The antibody Fv covered a largely helical surface of a helix-turn-helix DNA binding domain protein from Bongovirus, where a patch of methionine, leucine and isoleucine lay among charged and polar side chains.

Target sequence: MITKRELLTIQDNAPLLTVVERELVSSHIEAIDHIHKLEMAVSLIRTAAKKCAEGNYMAATAAIERVPHITQYLTI

Starting Fv: VH: QVQLVQSGAEVKKPGASVKVSCKAFGYTFTSYDIHWVRQAPGQGLEWVGWINPYSGETNYAQKFQGRVTMTRDTSISTAYMELSRLRSDDTAVYYCARFDLSRFRLDIWGQGTMVTVSS VL: DIQMTQSPSSVSASVGDRVTIACRASESVEIFVNWYQQRPGKAPQLLIYAAKLLHSGVPSRFSGSGSGTDFTLTINSLQPEDFATYYCQQNVLTPWTFGGGTKLEIK

All structures were modelled and all outcomes were predicted from those models, with nothing measured. Numbering is sequential along each chain; binder residues are marked heavy or light, and unmarked residues are the target's.

At the start, CDR-L1 lay across M40, S43 and L44, with salt bridges from light E27 to K51 and from light E30 to R46. CDR-L2 met H36, CDR-L3 reached T47, K51 and R66, and CDR-H3 spanned the surface from D33 to Y73. Each variant was built on and compared with the best design so far, called the parent sequence.

Light V92I lengthened a CDR-L3 residue that rested against T47 and made a backbone hydrogen bond to R66. Predicted affinity was about the same, and the valine was kept. Isoleucine made the same contacts, so its extra carbon apparently added little.

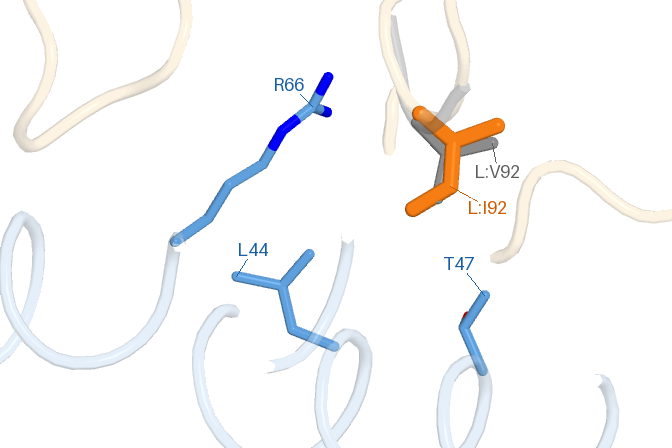
Light V92I, with the old side chain in gray, the new one in orange, and target L44, T47 and R66 in blue. The close-ups each come from a single predicted structure, whose polar contacts are dashed; the discussion ignores those that don't recur across predictions.

Heavy R103Y + light K52R changed two loops. The CDR-H3 arginine had formed a salt bridge with D33 but sat near positively charged K4 and K37, while the CDR-L2 lysine had only grazed E39. Predicted affinity rose, and this variant became the parent sequence. The tyrosine lay against K37, and light R52 formed a salt bridge with E39. Relief of charge repulsion and the new ion pair could both have helped, though this variant alone could not separate them.

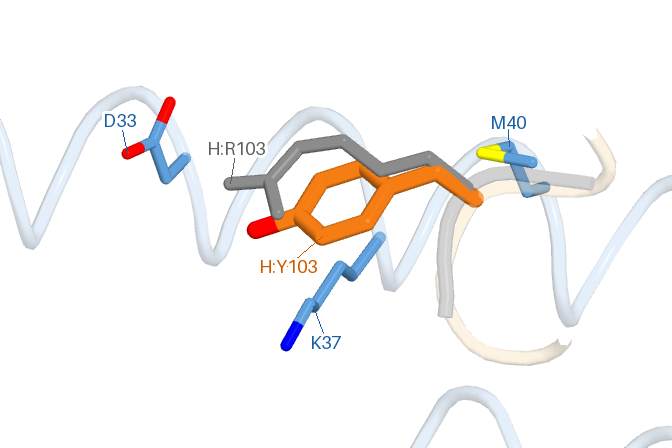
Heavy R103Y beside target D33, K37 and M40.

Light L93Y put an aromatic ring in place of the CDR-L3 leucine that leaned on K51. Predicted affinity fell sharply. The model could not place this variant reliably, so no contacts were available to explain the loss.

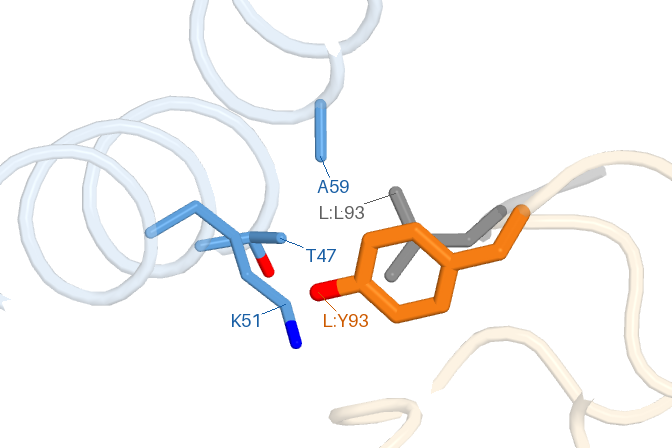
Light L93Y with target T47, K51 and A59.

Heavy F104Q replaced the CDR-H3 phenylalanine nestled among M40, L44, R66 and I70. The replacement was predicted to be advantageous and was carried forward. Glutamine still touched M40 and L44 and added hydrogen bonds to the side chain and backbone of R66, which probably outweighed the loss of the ring. Nearby, heavy L101 shifted from H69 to R66, and heavy S102 came against K37.

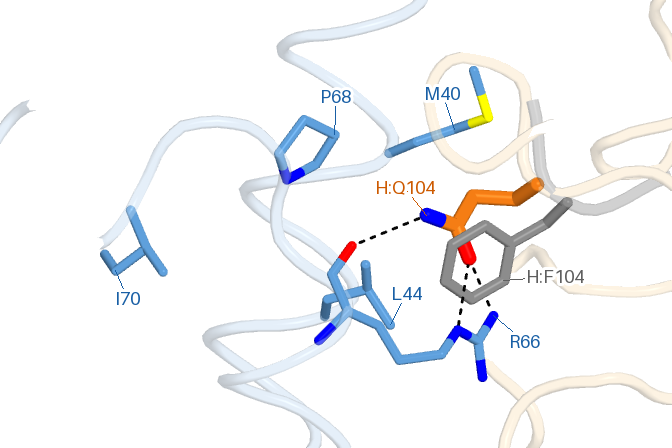
Heavy F104Q among target M40, L44, R66, P68 and I70.

Light R52N exchanged the arginine paired with E39 for a short, neutral amide. Predicted affinity was lower. Asparagine made no lasting contact with the target, which suggested that the salt bridge had been useful.

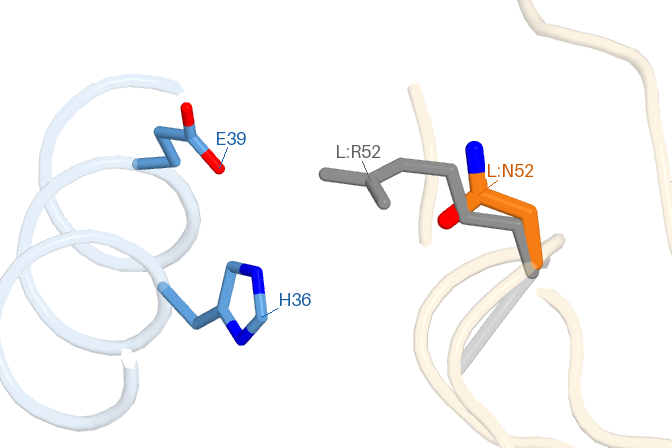
Light R52N near target H36 and E39.

Light W96E introduced an acid at a CDR-L3 position where tryptophan had just brushed R66. This was predicted to be damaging. Despite its complementary charge, glutamate did not engage R66. The tryptophan may also have supported the neighbouring loops, as residues here often do in antibodies.

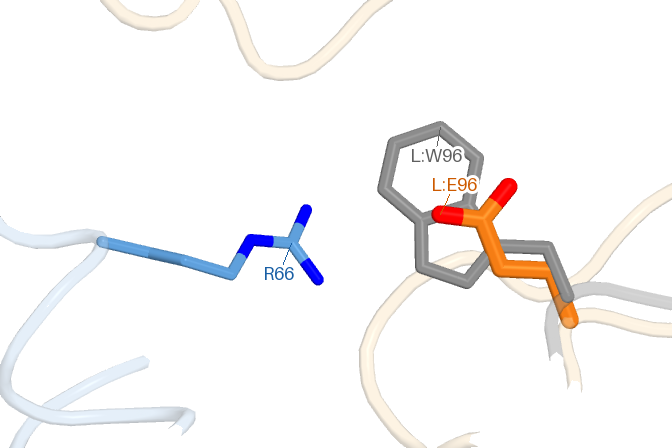
Light W96E with target R66.

Light R52K + light W96F made conservative replacements of the arginine bridging to E39 and the tryptophan at the edge of R66. Predicted affinity fell. Phenylalanine settled against R66, but lysine did not hold E39. The lost salt bridge was a plausible cause, implying that positive charge alone was insufficient, although the smaller ring could also have contributed.

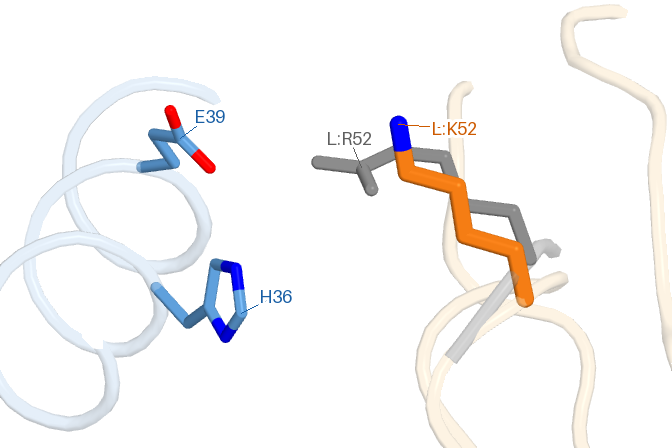
Light R52K near target H36 and E39.

Light L53Y enlarged the CDR-L2 leucine that lay against H36. Predicted affinity was much lower. Tyrosine kept that contact and added a hydrogen bond to E39, while light L54 reached R5, so the contacts did not explain the result.

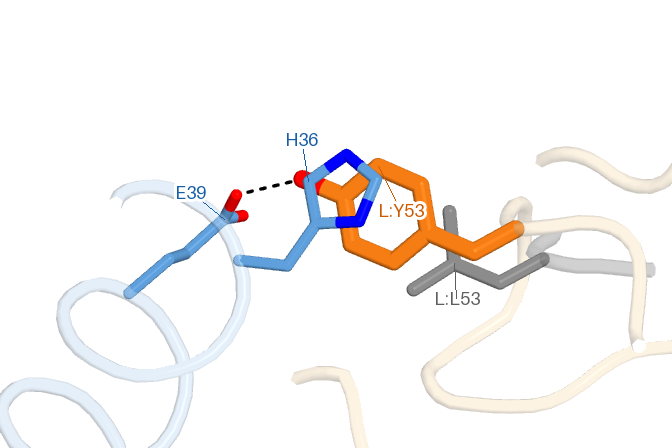
Light L53Y beside target H36 and E39.

Heavy Y103I + light L53R replaced the tyrosine on K37 and the leucine on H36. The pair was predicted to be severely damaging. Isoleucine left K37 and only skimmed M40, whereas arginine stayed against H36, hydrogen bonded to it and formed a salt bridge with E39. Either replacement could have been responsible, but again new polar contacts from light position 53 came with no net benefit.

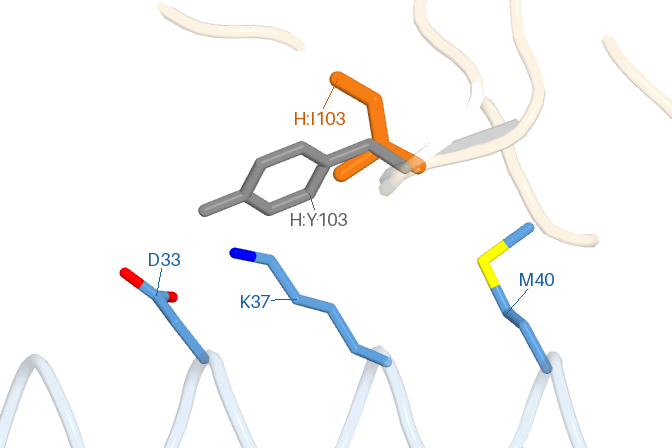
Heavy Y103I with target D33, K37 and M40.

Light I31V + light R52T shortened both the CDR-L1 isoleucine covering M40 and S43 and the arginine paired with E39. Predicted affinity fell. Valine retained only a faint contact with S43, and threonine had no stable partner. Both probably lacked the necessary reach, though their shares of the loss were unknown.

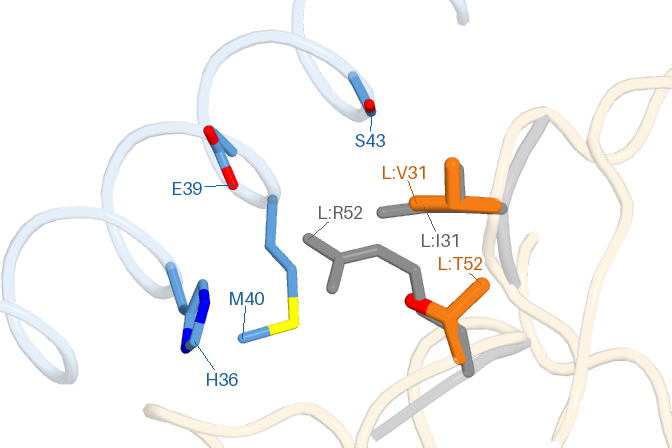
Light I31V + light R52T with target H36, E39, M40 and S43.

Heavy Y103R restored the starting arginine in place of the tyrosine resting on K37. The reversion had lower predicted affinity. Arginine touched M40 but brought its charge close to K37 again, a likely source of repulsion. This isolated the tyrosine's advantage over arginine, at least in this parent sequence.

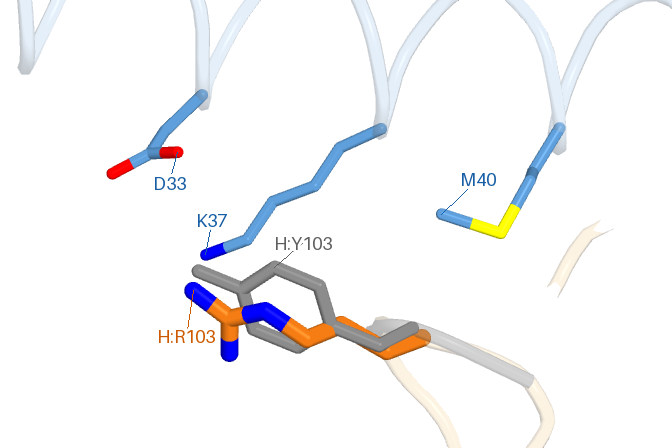
Heavy Y103R beside target D33, K37 and M40.

Light F32S + light V92S put serines in place of the CDR-L1 ring spanning M40, S43 and L44 and the CDR-L3 valine against T47. The combination was predicted to be damaging. Light S32 scarcely reached S43, and light S92 kept the backbone hydrogen bond to R66 but lost T47. Reduced nonpolar coverage at one or both sites was the likely cost.

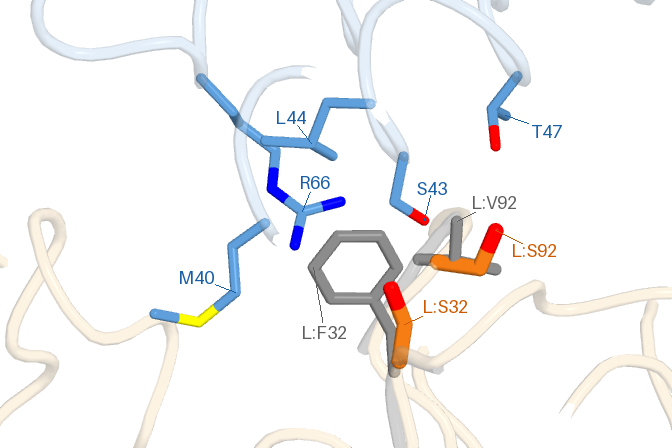
Light F32S + light V92S with target M40, S43, L44, T47 and R66.

Light I31G + light L53I removed the side chain over M40 and S43 and swapped the leucine on H36 for its isomer. Predicted affinity fell steeply. Glycine made no persistent contact, while isoleucine still met H36. Lost packing or a looser CDR-L1 seemed the likelier explanation, but the altered branching at light position 53 could not be excluded.

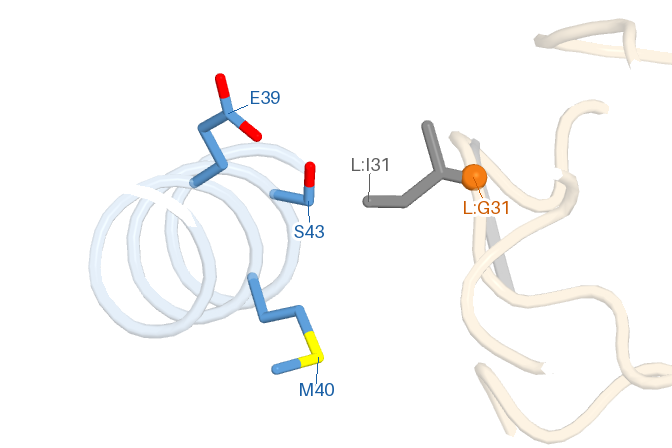
Light I31G near target E39, M40 and S43.

Heavy L101G removed a CDR-H3 side chain that by then lay against R66 and P68. Predicted affinity was higher, and the variant became the parent sequence. Glycine made only glancing contact with H69 and I70, but its neighbours rearranged. Heavy S102 now hydrogen bonded to K37, and heavy Q104 gained I70 while giving up M40 and its bond to the R66 backbone. Light E30 also regained S43. A smaller, more flexible residue may have let the loop settle more favorably.

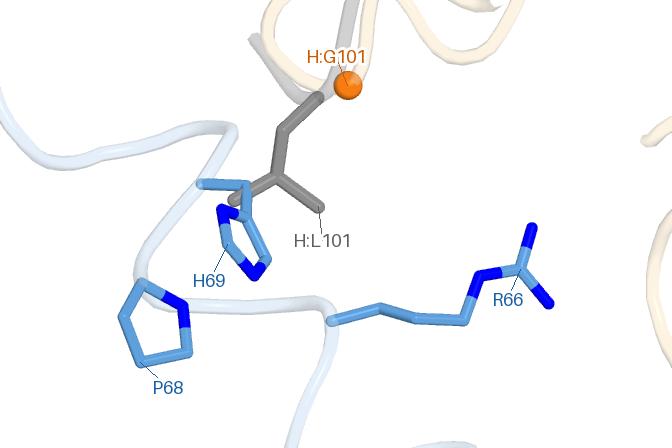
Heavy L101G with target R66, P68 and H69.

Heavy Q104W placed a large ring where glutamine had hydrogen bonded to R66 and touched both R66 and I70. Predicted affinity was far lower. Tryptophan kept the packing but lost the hydrogen bond, and heavy S102 switched from K37 to Q72. Together with the earlier phenylalanine, this suggested that a polar partner for R66 mattered more here than aromatic bulk.

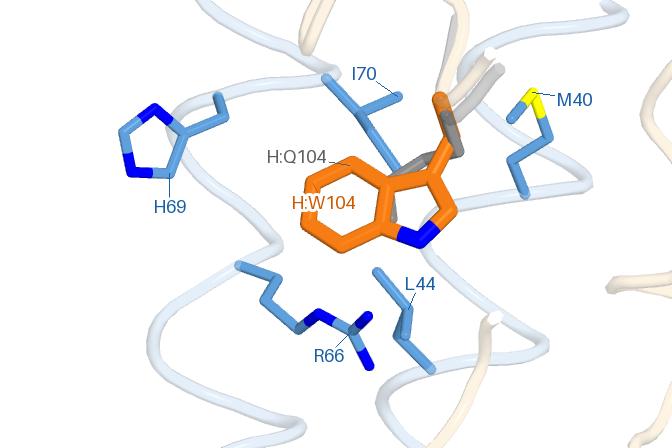
Heavy Q104W among target M40, L44, R66, H69 and I70.

Light E27Y replaced the CDR-L1 glutamate that formed a salt bridge with K51. It was predicted to be strongly damaging. Tyrosine lay along K51 and hydrogen bonded to E54, which apparently did not make up for the ion pair. Heavy S102 also lost its bond to K37, and heavy Y103 lost the contacts it had acquired with D33, so part of the cost may have arisen in CDR-H3.

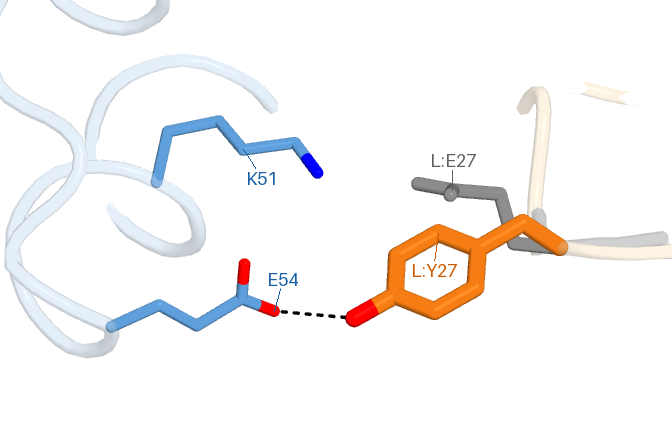
Light E27Y beside target K51 and E54.

The best design overall carried heavy L101G + heavy R103Y + heavy F104Q + light K52R. Its predicted affinity was far higher than that of the starting Fv, and its interface was modelled with moderate confidence.

Final Fv: VH: QVQLVQSGAEVKKPGASVKVSCKAFGYTFTSYDIHWVRQAPGQGLEWVGWINPYSGETNYAQKFQGRVTMTRDTSISTAYMELSRLRSDDTAVYYCARFDGSYQRLDIWGQGTMVTVSS VL: DIQMTQSPSSVSASVGDRVTIACRASESVEIFVNWYQQRPGKAPQLLIYAARLLHSGVPSRFSGSGSGTDFTLTINSLQPEDFATYYCQQNVLTPWTFGGGTKLEIK

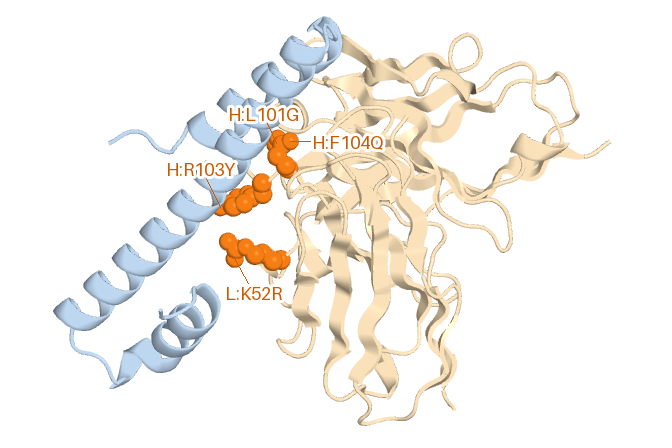
The whole final complex, with the target in pale blue, the binder in pale orange and the side chains that differ from the start as orange spheres.

The predictions favored a binder that covered M40, S43, L44 and T47 with substantial nonpolar side chains, supplied by light I31, light F32 and valine or isoleucine at light position 92, although smaller residues there were tried only in paired replacements. Around that patch they favored matched charges, with light E27 facing K51 and light R52 reaching E39. In CDR-H3 they preferred glycine at heavy position 101, an uncharged tyrosine at heavy position 103 against D33 and K37, and glutamine at heavy position 104 to hydrogen bond with R66. Light L53, light L93 and light W96 were best left alone. The models argued against positive charge beside K37, aromatic rings at heavy position 104, tyrosine in place of either of those light-chain leucines, and shorter side chains facing E39 or M40.